Replacements in a nanobody against a Daphnia C1q domain-containing protein

The target, a C1q domain-containing protein from Daphnia pulex: MDLRTGKFTAPRKGVYFFSFTGLLEFPSSSSFVYLGVLLYLNGERIGRGLVDAVNTVAGQNGPLTLQSTLNLKSGDEVWVEIDAISSRVELFDDDYHYTHFTGFLLEEEIVASL

The starting nanobody, numbered sequentially along its chain: QVQLVESGGGSVQPGGSLRLSCVVSGYTSNINGIGWFRQVPGKGLEWVSGIIWIFGRTYYADSVKGRFTISQDNAKNTVYLQMNSLKPEDTAMYYCAAAEFLSIIADEYDYWGKGTQVTVSS

Predicted complex (target, then binder):
Amino acid sequence: MDLRTGKFTAPRKGVYFFSFTGLLEFPSSSSFVYLGVLLYLNGERIGRGLVDAVNTVAGQNGPLTLQSTLNLKSGDEVWVEIDAISSRVELFDDDYHYTHFTGFLLEEEIVASL
Amino acid sequence: QVQLVESGGGSVQPGGSLRLSCVVSGYTSNINGIGWFRQVPGKGLEWVSGIIWIFGRTYYADSVKGRFTISQDNAKNTVYLQMNSLKPEDTAMYYCAAAEFLSIIADEYDYWGKGTQVTVSS
Repeated sequence: MDLRTGKFTAPRKGVYFFSFTGLLEFPSSSSFVYLGVLLYLNGERIGRGLVDAVNTVAGQNGPLTLQSTLNLKSGDEVWVEIDAISSRVELFDDDYHYTHFTGFLLEEEIVASL
Repeated sequence: QVQLVESGGGSVQPGGSLRLSCVVSGYTSNINGIGWFRQVPGKGLEWVSGIIWIFGRTYYADSVKGRFTISQDNAKNTVYLQMNSLKPEDTAMYYCAAAEFLSIIADEYDYWGKGTQVTVSS
């Protein structure tokens, strides 16, 4: 059930940018369907991304994105987990590389105030 | 075991308001959906509203949109249903229910409260 990215460990203090992008496939449904992801910093939830739809047909797609800019200390850990998913919703994670988690340092912590 | 206890029901005149509470206790780490259902005697359960526990995303049946608001207070493990502009057709026993996944289908819910009665009449 849980799908978690690898942890990003900040090598030094600074302002970092994170982006999670994925493509969802929805089943046929006469109810609502959804997939939600949580952004974690050191085990605490700090951000949420959710895509939902209603009355879907099989094979219907939706993009999921979650971005955050974080002021981190050396050793801080950041990751994304899938934490709410309705039955038969799938996140594409195959040879087409639709799902990515990217993080990088924007600048060292001289002016960060987030 | 997950347990659900509803409260806040009562009698009110048309146009009035009530707030239902659903206190959720026990081990809840696998619960992602909390829903409200209602039942008029002699009829089946009707889905009213639901919330995705962690994410706070809310859904409403067309018959209650704009009048009812579902919310949560995670510090108190409580889900609320604020019912405004109540109509006689809202008269029913109201149940909260919990499931791994939120749904409009009652059979997909594993845990149910005992219900609280709401009566709307002149």

All structures and effects on binding described here are computed, and none has been tested by experiment.

1. In the binder's CDR3, F101 rests against target I85 and S86, and I104 against target F32. Is binding predicted to be impaired by F101→T/I104→P? Result: Yes, impaired. The variant cannot be placed reliably on the target. Losing a ring and constraining the loop with proline could each contribute. The starting design remains the running best.

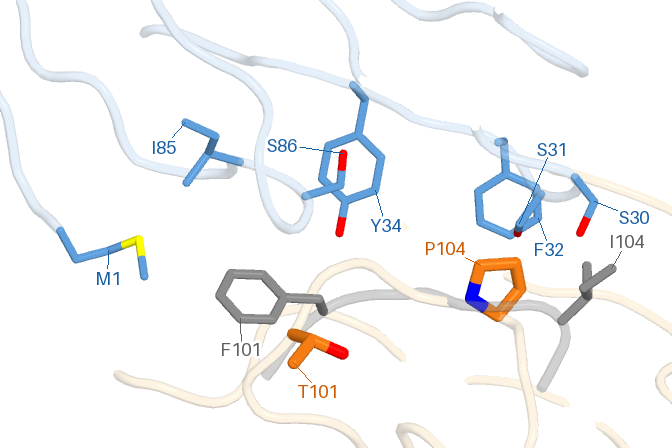
F101→T/I104→P overlaid on the earlier pose near target F32, I85 and S86, with old side chains gray, new ones orange and target residues blue. In every panel, a dashed line is a polar contact in that particular model; the text counts only contacts that most of the models share.

2. F55, in CDR2, lies across target strand residues G36, V37, L38, R48, L50, D83 and A84, while binder F101 meets target I85 and S86. Suppose F55→K/F101→W were present. Would the modeled binder be poorer? Result: Yes, poorer. No dependable binding arrangement emerges. Lysine may be a poor substitute for a flat ring beside the target's positive R48, and tryptophan may be too bulky.

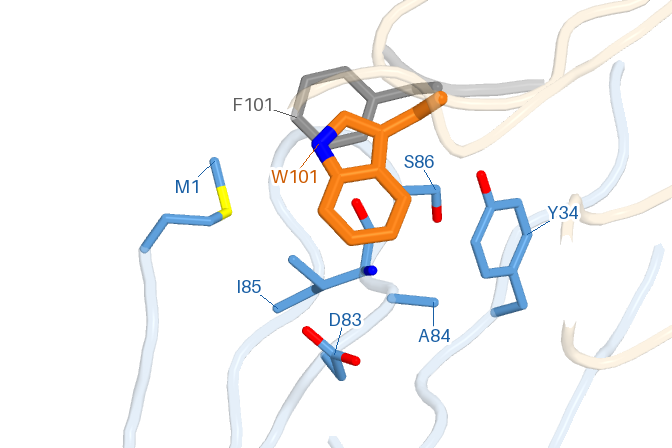
F101→W, overlaid on the earlier pose, near target A84, I85 and S86.

3. Next to F55 and its broad strand contact, binder R57 leans on target L50 and forms a salt bridge with target D52. Is F55→P/R57→W likely to be harmful to binding? Result: Yes, likely harmful. The model settles on no clear placement. The pair removes both the ring at 55 and the charge that complements target D52, and either loss could matter.

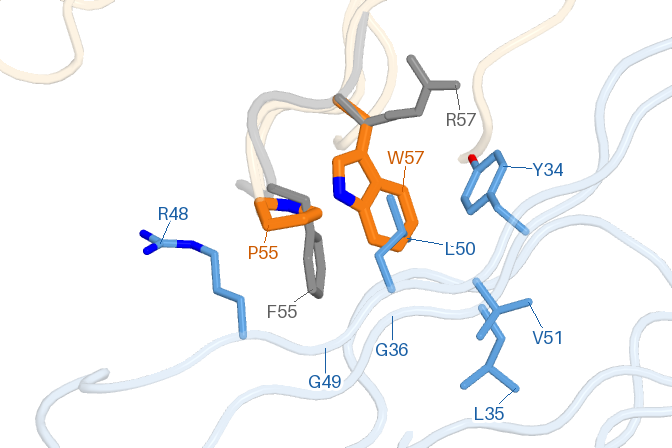
F55→P/R57→W, overlaid on the earlier pose, near target G36, R48 and L50.

4. In CDR2, I52 contacts target Y34 and L50, and I54 contacts target R45. How is predicted binding affected by I52→L/I54→S? Result: Positively, and this becomes the running best. The binder repositions, with L52 keeping the same partners and S54 hydrogen-bonding to target D83 and, through its backbone, to target R48. Binder F101 trades target S86 for A84. A small hydroxyl plausibly suits these charged neighbors, though leucine may share the credit.

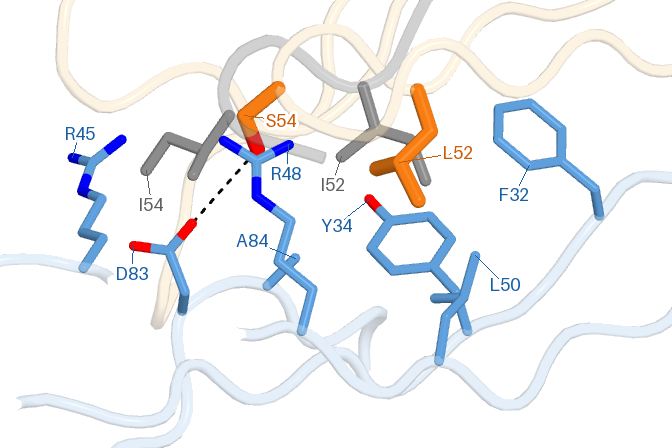
I52→L/I54→S with target Y34, R45, R48, L50 and D83.

5. Binder F101 now lies along the target strand from I82 to I85, while S103 has no consistent partner. True or false: the F101→H/S103→G variant is predicted to outperform the running best. Result: False, the two roughly tie, and the running best stays. H101 hydrogen-bonds to the backbone of target I85, and G103 grazes target F32. A compact polar ring may recover through hydrogen bonding what it gives up in nonpolar contact.

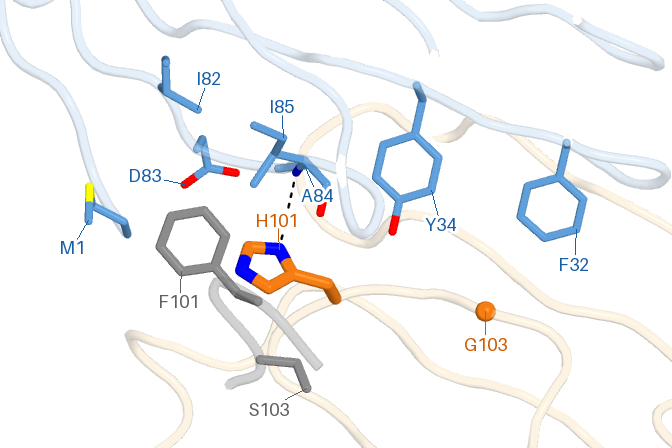
F101→H/S103→G with target F32 and I82 through I85.

6. Binder L52 sits against target Y34 and L50, and F101 against target I82 through I85. Will L52→A/F101→P let the modeled binder engage the target more strongly? Result: No, far less strongly. A52 reaches only Y34, P101 merely brushes I85, and binder S54 loses its bond to target R48. Binder N32 and G33 gain backbone bonds to target Y34, and L102 meets target I85, but these apparently cannot repay the lost nonpolar coverage.

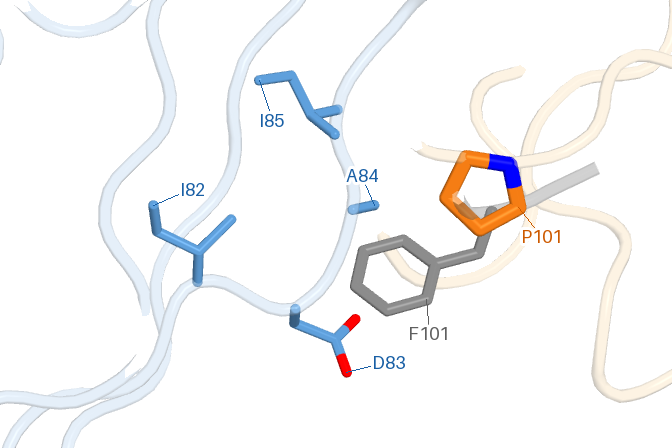
F101→P beside target I82 through I85.

7. Binder F55 covers target G36, R48, L50, D83 and A84, while Y59, also in CDR2, touches target F32 and V54 and hydrogen-bonds to target D52. Is binding predicted to be impaired by F55→W/Y59→D? Result: Yes, severely. The variant finds no trustworthy position on the target. Aspartate would bring a like charge near target D52, and tryptophan may overfill the space at 55.

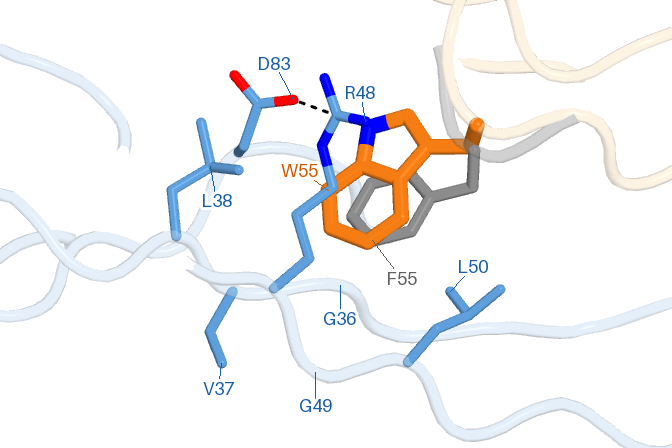
F55→W with target G36, R48, L50 and D83.

8. Binder S54 hydrogen-bonds to target R48 and D83, and E108, in CDR3, to target loop residues S29 and S31. Suppose S54→K/E108→Y were present. Would the modeled binder be poorer? Result: Yes, much poorer. How it would sit on the target is unresolved. Lysine could crowd or repel R48, and tyrosine lacks the carboxylate that accepts bonds from the target's serines.

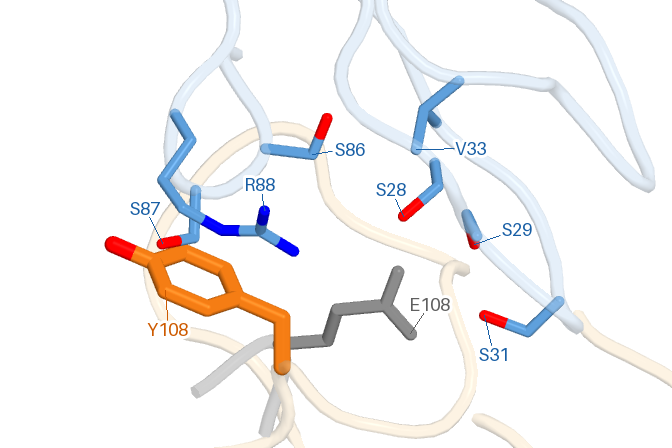
E108→Y, overlaid on the earlier pose, near target S29 and S31.

9. In CDR3, F101 follows target I82 through I85, and L102 meets target loop residue L3. Is F101→L/L102→N likely to be harmful to binding? Result: Yes, likely harmful. L101 keeps only A84 and I85, and N102 just skims I85. Binder G33 and I105 gain backbone bonds to target Y34 and S87, respectively, while S54 loses its bond to target R48. The reduced hydrophobic contact probably outweighs the gains.

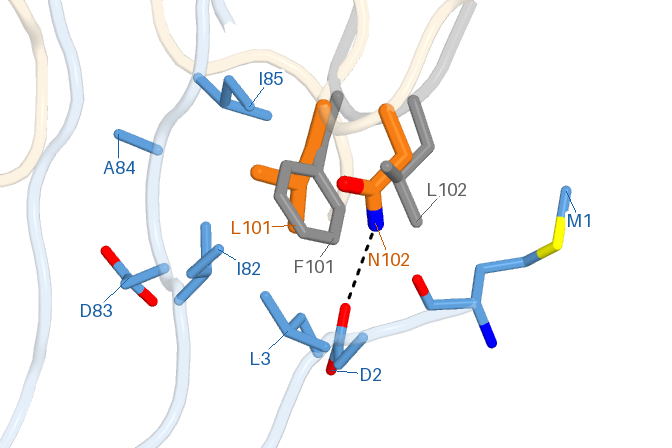
F101→L/L102→N with target L3 and I82 through I85.

10. Further along CDR3, the backbone of A106 hydrogen-bonds to target S87, and Y109 bonds to target S31. How is predicted binding affected by A106→G/Y109→F? Result: Positively, so both replacements join the running best. G106 lightly contacts target S87 and R88, and F109 settles against target F32. Contact between rings may be worth more here than a hydroxyl bond, or glycine may ease the loop's fit.

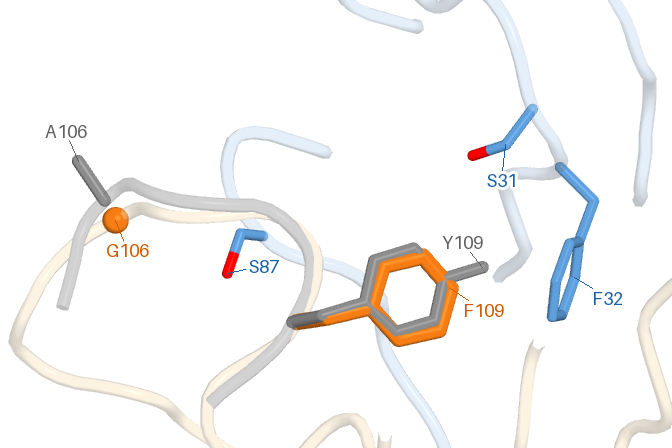
A106→G/Y109→F with target S31, F32 and S87.

11. Binder S103 only grazes target S87, and I104 now has no lasting partner. True or false: the S103→G/I104→T variant is predicted to outperform the running best. Result: False, they are about level, and the running best is unchanged. G103 makes no regular contact, and T104 brushes S87. Both positions seem peripheral in this arrangement.

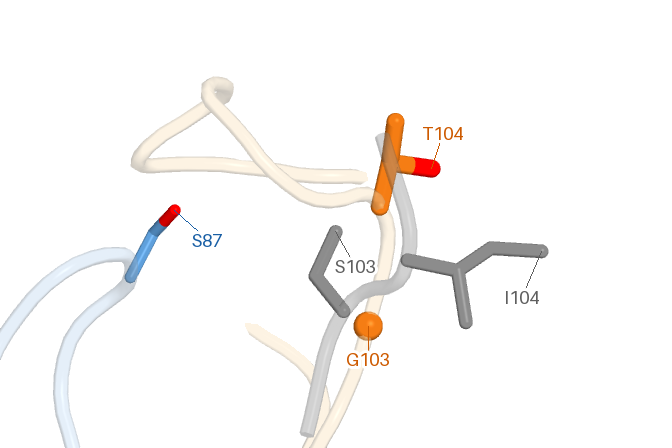
S103→G/I104→T near target S87.

12. Binder F55 still covers target G36, R48, L50, D83 and A84, while I104 remains unengaged. Will F55→Y/I104→T let the modeled binder engage the target more strongly? Result: Yes, more strongly, and it becomes the running best. Y55 keeps most of the ring's contacts and hydrogen-bonds to target D83 and the backbone of target V37. Binder S54 gives up its bond to D83, and framework W47 gains contact with target S30. T104 stays unengaged and was part of a neutral pair in step 11, so the added hydroxyl at 55 is the likelier cause.

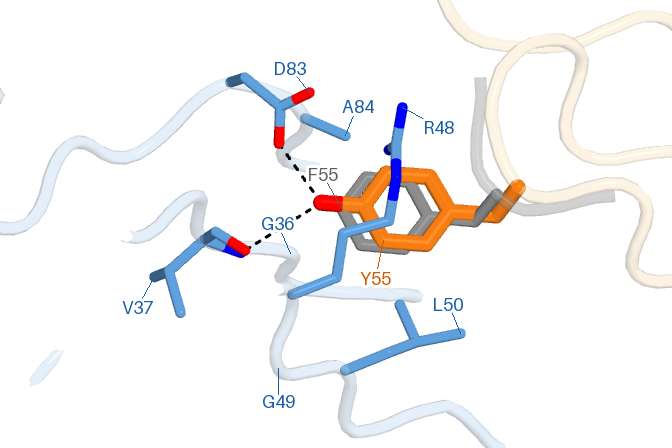
F55→Y with target G36, V37, R48, L50 and D83.

13. G50, in CDR2, lightly touches target F32, while binder F101 spans target L3 and I82 through I85. Is binding predicted to be impaired by G50→T/F101→Y? Result: Yes, greatly. T50 presses against F32, the binder moves, and Y101 retains only I85. Binder N32 loses its contacts with target Y34, D83 and A84. Added bulk at either position may push the binder out of its fit.

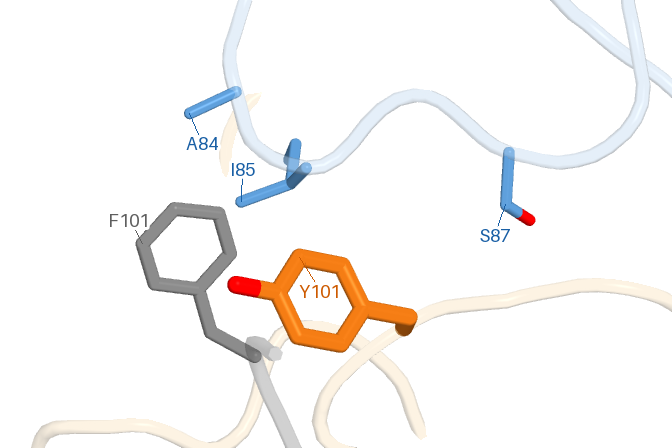
F101→Y near target A84, I85 and S87, with the old binder overlaid on the new pose.

14. N32, in CDR1, contacts target Y34 and A84 and hydrogen-bonds to the backbone of target D83 and I85, where binder F101 also lies. Suppose N32→W/F101→N were present. Would the modeled binder be poorer? Result: Yes, poorer. W32 rests on D83 and A84, and N101 touches A84 and takes over the backbone bonds. Binder T104 gains a backbone bond with target R88. Exchanging the polar and aromatic roles leaves target L3 and I82 without their ring, which may explain the loss.

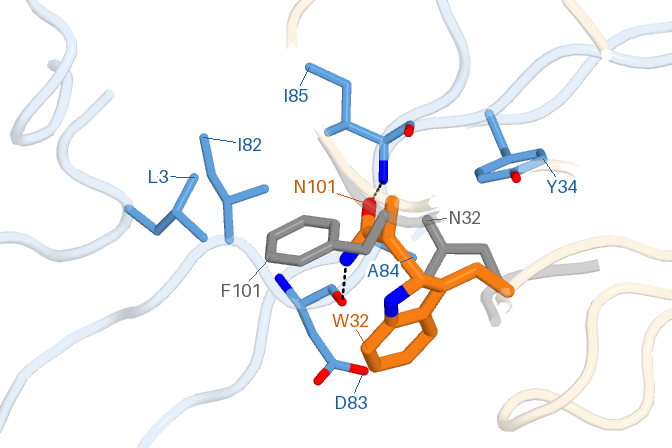
N32→W/F101→N with target L3, Y34 and I82 through I85.

15. Binder F101 bridges target L3 and I82 through I85, and F109 lies against target F32. Is F101→W/F109→Y likely to be harmful to binding? Result: Yes, likely harmful. W101 keeps only L3, Y109 returns to bonding with target S31, and binder N32 loses its bond to target D83. Tryptophan seems too large to lie along the strand, though undoing part of step 10 may also cost something.

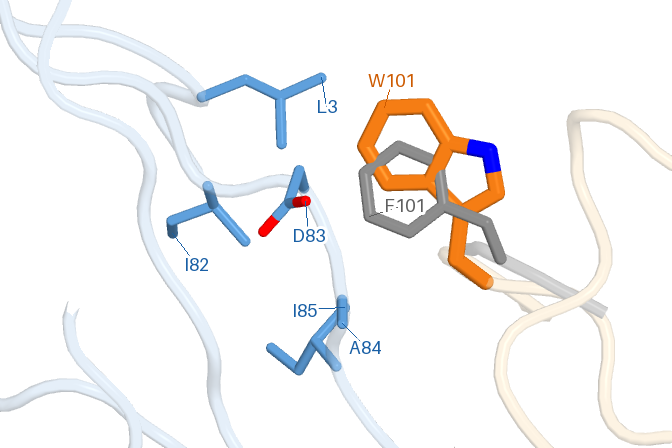
F101→W with target L3 and I82 through I85.

16. In the running best, the backbone of binder G106 hydrogen-bonds to target S87 and R88, which binder D107 also skims. How is predicted binding affected by G106→I/D107→V? Result: Very negatively. I106 only grazes R88, and V107 makes no persistent contact. Binder N32 gains a bond to target Y34 but loses D83 and A84, and Y55 loses its bond to target V37. Branched side chains probably hinder the loop's close approach, and removing a negative charge near R88 may add to the cost.

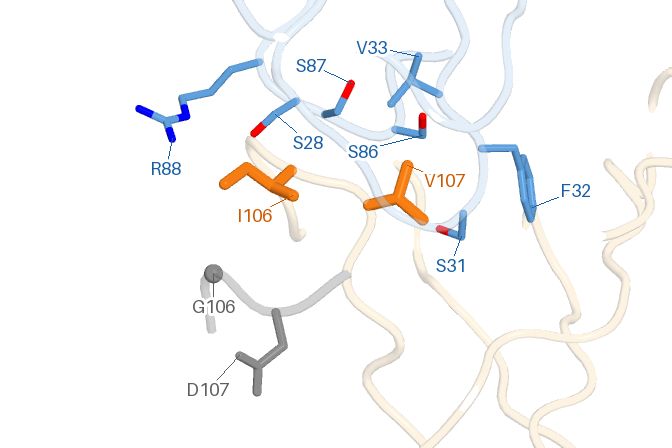
G106→I/D107→V near target S87 and R88, with the old binder overlaid on the new pose.

The best design overall comes from step 12 and carries I52→L/I54→S/F55→Y/I104→T/A106→G/Y109→F. It is predicted to bind far better than the start, with moderate confidence in its modeled interface.

Its sequence: QVQLVESGGGSVQPGGSLRLSCVVSGYTSNINGIGWFRQVPGKGLEWVSGILWSYGRTYYADSVKGRFTISQDNAKNTVYLQMNSLKPEDTAMYYCAAAEFLSTIGDEFDYWGKGTQVTVSS

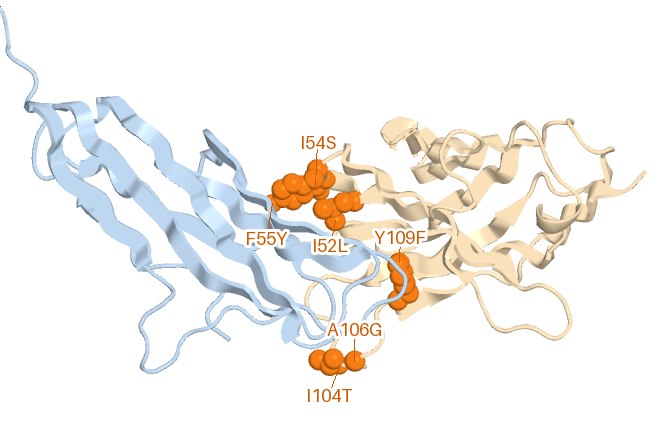
The final complex, with the target pale blue, the binder pale orange and side chains that differ from the start as orange spheres.

The predictions favor a binder that lays moderately sized rings over this target's strands and adds well-placed hydrogen bonds. At binder position 55 they favor tyrosine, which covers target G36, R48 and L50 and bonds to V37 and D83. At 101 they favor phenylalanine against target L3 and I82 through I85, with histidine the only alternative to appear in a variant that held level. Binder W47, Y59 and F109 gather around target F32, while L52 covers target Y34 and L50, and L102 meets target L3.

The favored polar partners are binder N32 for the backbone of target D83 and I85, R57 and Y59 for target D52, and E108 for target S29 and S31. Small residues appear to suit binder positions 50, 54 and 106, the last bringing its backbone up to target S87 and R88, while 103 and 104 tolerate some variation.

The models argue against tryptophan or proline at 55 or 101, lysine at 54 or 55, an acidic residue facing target D52, and bulky branched residues at 106 and 107. Because every replacement was tried in a pair, these preferences for individual positions remain inferences.